# Editing a nanobody against a Brassicaceae S-protein homolog

The target was an S-protein homolog from Brassicaceae, possibly a single domain of the full protein.

Target sequence: MNNLFIFLILFSLCIEHTIGGEIKLVLVNELHNKVLAIRCKSKNDNLGDHDLRVGQSKRFEFSDNVWKTTLFWCNMWQAPSYRVHQRFDAYRSKWKRHLDPTYFWIAREDGVYFREDELYGYKPPVKRYDWNHTAP

Starting nanobody sequence: QVKLEESGGGLVQAGRSLRLSCAASEHTDSIRRMGWFRQAPGKERESVAVINLNSGVTSYADSVKGRFTISRDNAKKTLYLQMNSLKPEDTAVYYCAASSDILRGPDSWGQGTQVTVSS

Modelled complex:
Amino acid sequence: MNNLFIFLILFSLCIEHTIGGEIKLVLVNELHNKVLAIRCKSKNDNLGDHDLRVGQSKRFEFSDNVWKTTLFWCNMWQAPSYRVHQRFDAYRSKWKRHLDPTYFWIAREDGVYFREDELYGYKPPVKRYDWNHTAP
Amino acid sequence: QVKLEESGGGLVQAGRSLRLSCAASEHTDSIRRMGWFRQAPGKERESVAVINLNSGVTSYADSVKGRFTISRDNAKKTLYLQMNSLKPEDTAVYYCAASSDILRGPDSWGQGTQVTVSS
């Protein structure tokens, strides 16, 4: 194996490793008349608490760790009672199919919806979860 | 625990206004949200209005939207509830509450103040 071939292999591996895309995670409040409280976390990162008014969204940007083991999970609560809620995995590294993906999690009256942007097209959101209701 | 003290309750005619106050003292550094709750006779306590103390975002129960306004004076560490266009259905004991974390719910409660709306 000549030095040029080894160099090209190592260079290709470095490029793939260093060119890993920026992941965008977007949480959207499409409720009719309630504020949405959100919290997203990973093992190492807390993205903080945010309140979204009707029609607002919050965008988070991050990169995968070098081992491709990133997991972000999110909580959503409907204010002011906070008894209507959901917790879900919002991003896993094994979900990534292309560079610079955007993952949308959308709060609607009947549940939590998901979509991923396609490079050349729109996919409608799909309901992934019903809302949970905490007893009083 | 934070100490909360409500004031401003009383008897008022329907259609009139009332302003509740809640003074917060002791251990206030950890509070992230404050709110007003109410409990009418024979009913469960319900959330009326909540304010996020960091963002200033407010949220209201459907039954009071457009009539009630929650606000805070940071210098005085006082929470307010302005209640306009009062209805007999608003008759309840009103409680001030504070929370450090949504998951734990309210950490502290006031003793309550009676609001009675006559027809």

The target's site spanned strands and loops. It combined charged residues, including R39, D49 and D51, with nonpolar and aromatic surface from V35, W77, A79, P80 and Y82. Numbering runs sequentially along each chain, without an antibody scheme.

All structures were modeled, so every effect on binding is a prediction rather than a measurement. Each variant was made from, and compared with, the best design at that point, called the parent sequence.

## I102R

Binder I102, in CDR3, rested against target W77 and Y82. Replacing it with arginine made predicted affinity much lower, and the parent sequence was kept. The variant had no reliable pose. A long, charged side chain probably suited this aromatic patch less well than compact, nonpolar isoleucine.

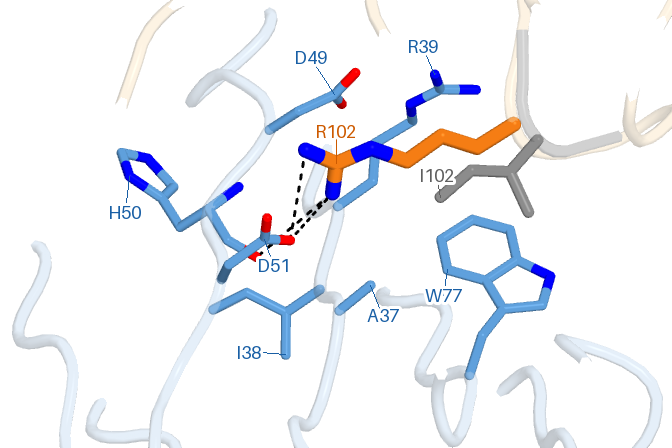
I102R with the old side chain in gray, the new one in orange, and target residues including R39, D51 and W77 in blue. These views use one predicted model apiece and draw its polar contacts as dashes; the text follows the consensus of the predictions, so the two can differ.

## D101L

Leucine replaced the binder's CDR3 residue D101, which had formed a salt bridge with target R39. Predicted affinity fell sharply, so the edit was dropped. No dependable binding geometry emerged. Leucine branches like aspartate but carries no charge, which suggested that the pairing with R39 mattered.

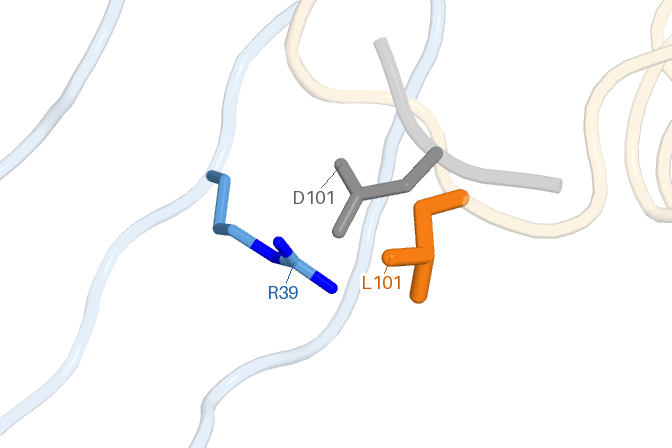
D101L beside target R39.

## I102H

This variant put histidine at binder position 102, where isoleucine had touched target W77 and Y82. It was discarded with far lower predicted affinity. Its placement on the target was uncertain. Histidine can stack with aromatic residues, but its flat, polar ring may have been a poor substitute for a branched hydrocarbon.

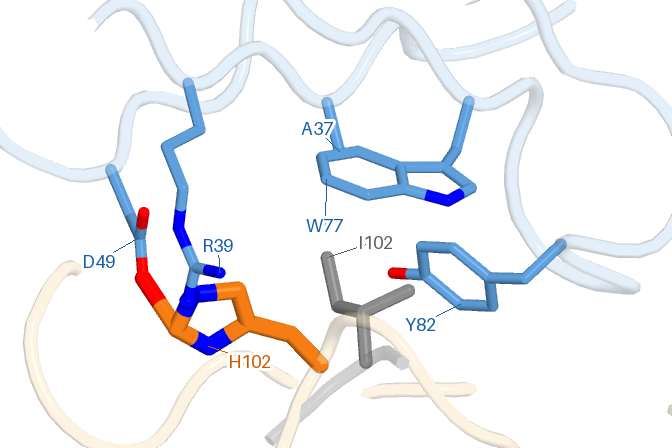
I102H with target residues including W77 and Y82.

## I102E

Binder I102, the partner of target W77 and Y82, became glutamate. The result was a much lower predicted affinity, leaving the parent sequence unchanged. New contacts could not be assigned with confidence. Although target R39 lay nearby, any attraction to it apparently failed to repay the loss of nonpolar packing.

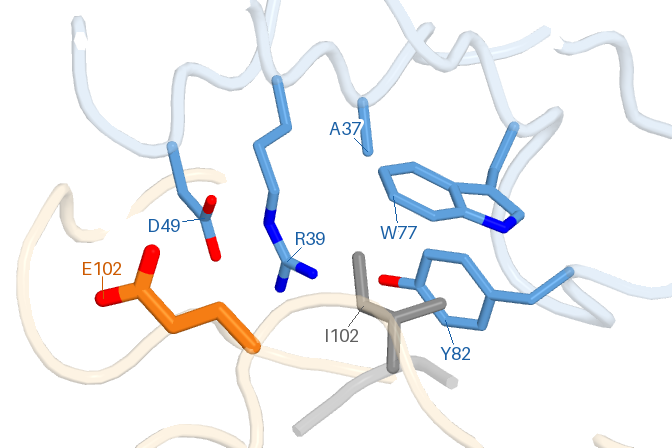
I102E laid onto the earlier design's pose, with target R39, W77 and Y82 among the residues drawn.

## L103D

In the binder's CDR3, L103 leaned on target W77 and was changed to aspartate. Predicted affinity was higher, and this variant became the parent sequence. D103 gave up the tryptophan contact and formed a salt bridge with target R39. Arginine's broad charged group can engage neighboring carboxylates, and joining binder D101 there was probably worth more than the leucine packing.

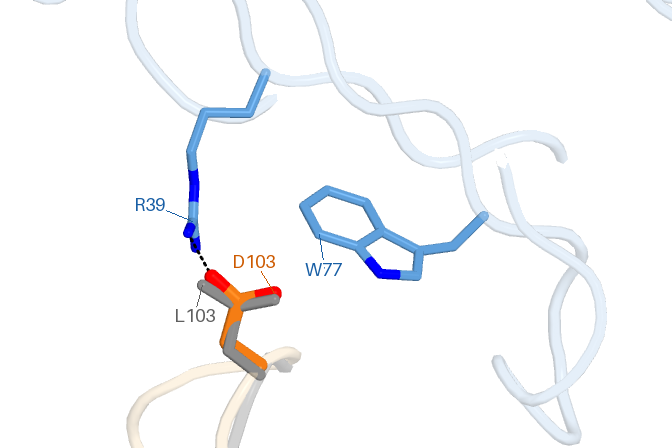
L103D with target R39 and W77.

## S55T

Binder S55, in CDR2, only grazed target D51. Threonine in its place lowered predicted affinity and was not retained. T55 made the same marginal contact, so the contacts did not explain the difference.

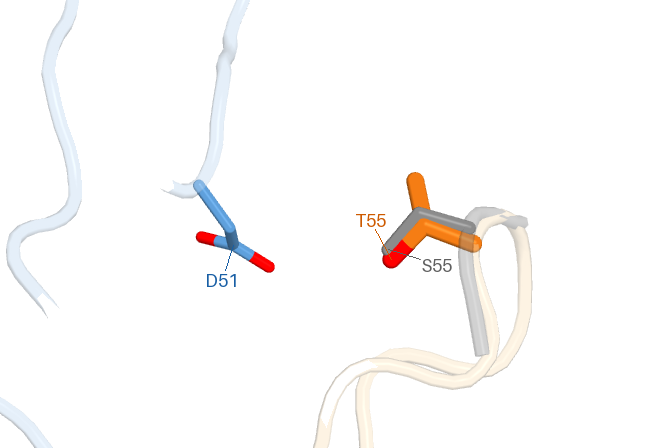
S55T near target D51.

## I102F

Phenylalanine replaced binder I102, which sat against the rings of target W77 and Y82. Predicted affinity dropped steeply, and isoleucine stayed. The modeled complex was too uncertain to interpret. Because phenylalanine is also nonpolar, the result suggested that size and shape mattered here as well as hydrophobicity.

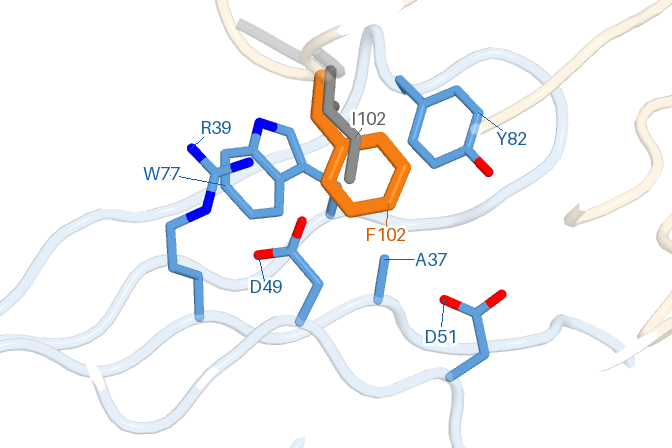
I102F among target residues including A37, W77 and Y82.

## S59Q

The binder's CDR2 residue S59 nestled against target V35, A79 and P80 and hydrogen-bonded to the A79 backbone. With glutamine there, predicted affinity was far lower, and the edit was set aside. No trustworthy pose was obtained. Glutamine can also form hydrogen bonds, but it was probably too long for the space that serine occupied.

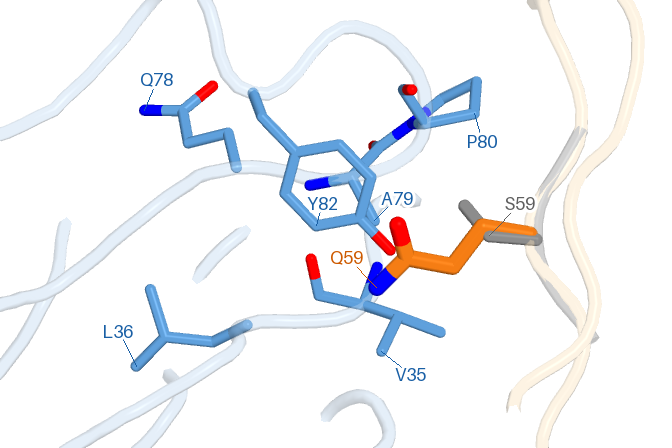
S59Q overlaid on the earlier design's pose, with target residues including V35, A79 and P80.

## D101E

Binder D101, salt-bridged to target R39, was lengthened to glutamate. This variant had much lower predicted affinity than the parent sequence and was not carried forward. Its binding mode remained unresolved. Taken with D101L, the result implied that this position needed both a negative charge and the shorter reach of aspartate.

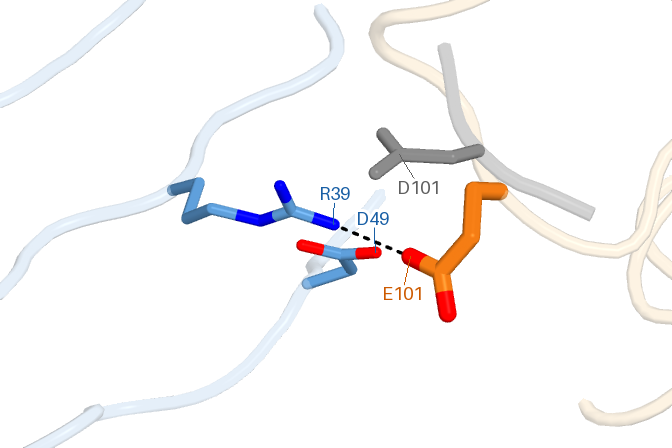
D101E with target R39 and D49.

## R33D

In CDR1, binder R33 formed a salt bridge with target D51 and a hydrogen bond with target Y82. Reversing its charge with aspartate gave lower predicted affinity, so arginine was kept.

D33 only brushed Y82. Binder V50 also lost its packing against Y82, and binder S59 lost its hydrogen bond to the target A79 backbone. Meanwhile, binder R32 formed salt bridges with target D49 and D51. This neighboring arginine may have cushioned the loss by supplying positive charge to the acidic patch.

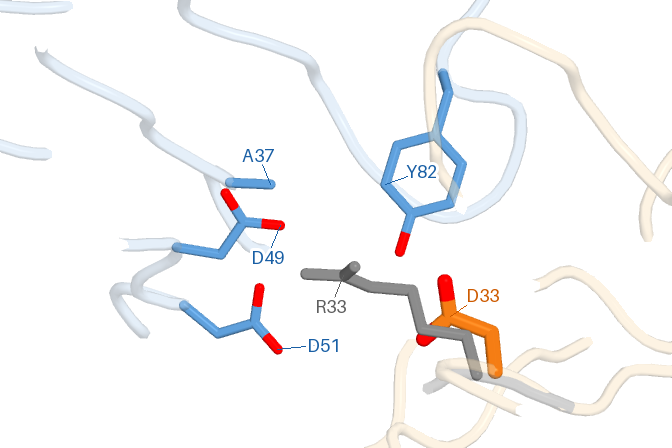
R33D with target A37, D49, D51 and Y82.

## V50N

Asparagine replaced binder V50, a CDR2 residue in contact with target P80 and Y82. Predicted affinity came out far lower, and the parent sequence stood. The variant could not be placed reliably. The proline and tyrosine rings offered largely nonpolar surface, where an amide would probably shed water without finding good hydrogen-bond partners.

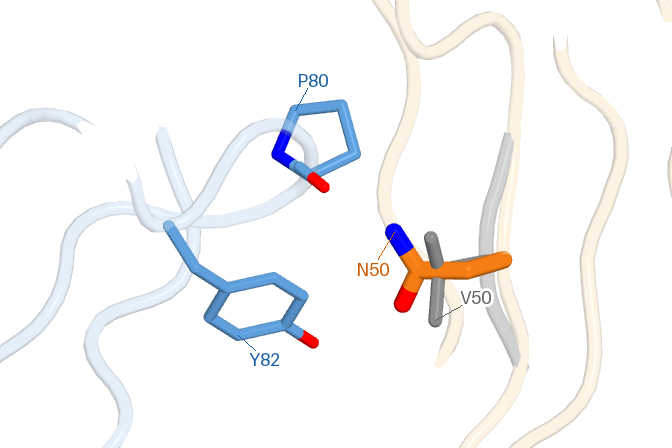
V50N laid onto the earlier design's pose beside target P80 and Y82.

## D103R

Binder D103, which paired with target R39, was switched to arginine. Predicted affinity went down, and aspartate was retained. R103 lacked the salt bridge and sat close to the positive charge of target R87. Binder framework residue E44 also lost its salt bridge with target R83. Along with L103D, this pointed to a preference for negative charge near these target arginines.

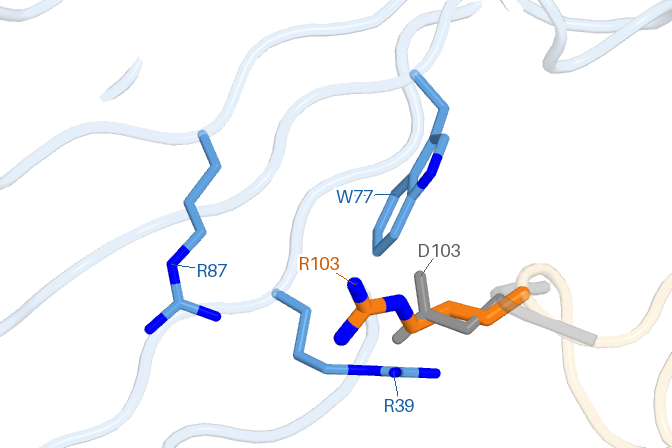
D103R with target R39, W77 and R87.

## S55R

Binder S55, in faint contact with target D51, was changed to arginine. A large drop in predicted affinity ruled the edit out. There was no dependable pose in which to look for a salt bridge. Since threonine had also been unfavorable, this part of CDR2 may have needed a small side chain, although the contacts did not establish why.

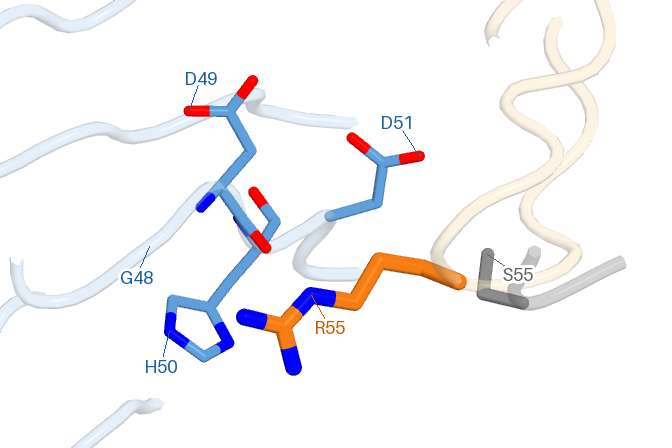
S55R superimposed on the earlier design's pose, with target G48, D49, H50 and D51.

## V57I

In the parent sequence, CDR2 residue V57 lay against target V35 and D51. Isoleucine raised predicted affinity, and the edit was carried forward alongside L103D. I57 kept those contacts and also reached target R53, which valine had touched in the starting design. The extra carbon probably improved packing enough to outweigh an accompanying loss, the hydrogen bond from binder S59 to the target A79 backbone.

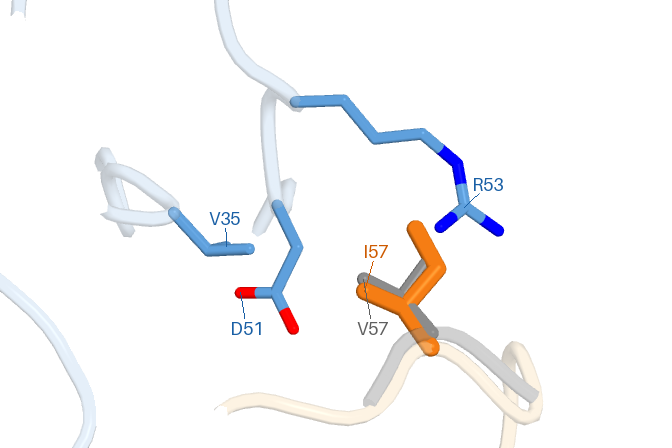
V57I with target V35, D51 and R53.

## S99I

Binder S99, in CDR3, had no consistent contact with the target and was replaced by isoleucine. Predicted affinity rose, making this variant the new parent sequence.

I99 touched target Y82 only lightly. Elsewhere, binder N52 gained packing against target D51, binder R33 lost its hydrogen bond to Y82, and binder K65 came near the like-charged target K34. These mixed changes offered no clear explanation, though isoleucine may have helped indirectly by settling the loop.

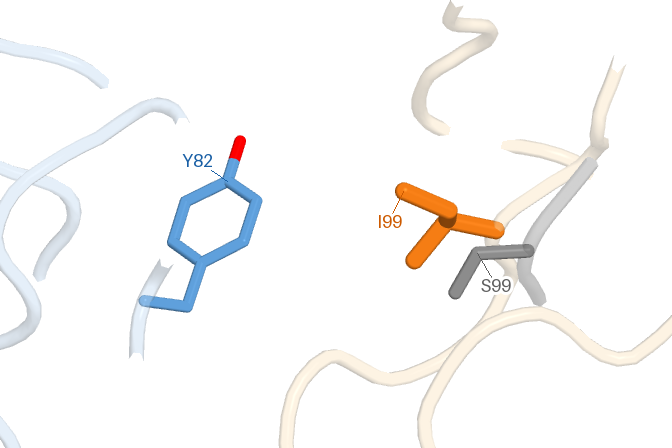
S99I near target Y82.

## I102T

Threonine replaced binder I102, which still contacted target W77 and Y82. Predicted affinity was lower, and the edit was not adopted. T102 no longer packed against either ring and only skimmed target R39. Threonine shares isoleucine's branching but is smaller and more polar, so it probably offered the aromatic patch too little nonpolar surface.

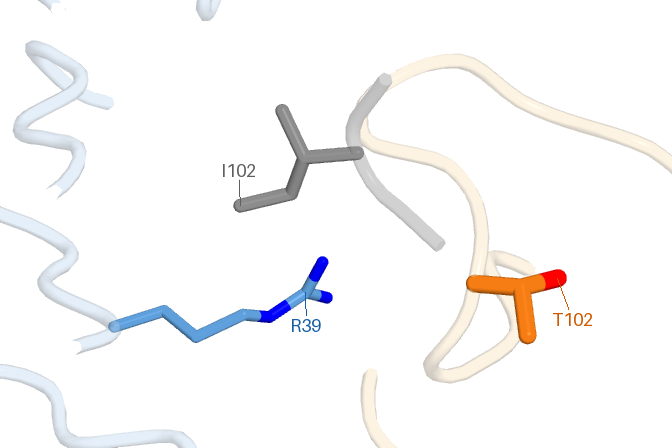
I102T beside target R39, with the old binder laid onto the new pose.

## L103D, V57I and S99I together

The best design overall carried L103D, V57I and S99I. Its predicted affinity was much higher than that of the starting nanobody, and its interface was modeled with confidence.

Final sequence: QVKLEESGGGLVQAGRSLRLSCAASEHTDSIRRMGWFRQAPGKERESVAVINLNSGITSYADSVKGRFTISRDNAKKTLYLQMNSLKPEDTAVYYCAAISDIDRGPDSWGQGTQVTVSS

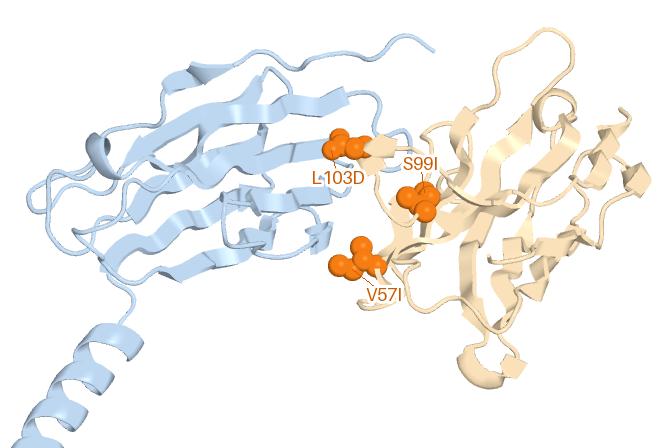
The whole final complex, with the target in pale blue, the binder in pale orange and side chains that differ from the start as orange spheres.

## What this target wants from a binder

The predictions favored complementary charges: aspartates at binder positions 101 and 103 facing target R39, and arginine at binder position 33 facing target D49 and D51.

On the target's nonpolar surface, they favored branched aliphatic side chains. Binder I102 covered target W77 and Y82, binder V50 met target P80 and Y82, and binder I57 lay across target V35, D51 and R53. Isoleucine was also preferred at binder position 99, despite little direct contact. Serine fared best among the residues tried at binder positions 55 and 59. Binder N52 and framework residues E44, S47, D62 and K65 completed the modeled interface, but their preferences went untested.

The predictions argued against reversing the charge at binder position 33 or 103, neutralizing or lengthening D101, enlarging S55 or S59, and making V50 polar. They also favored leaving I102 alone, since every replacement tried there, whether charged, polar or aromatic, lowered predicted affinity.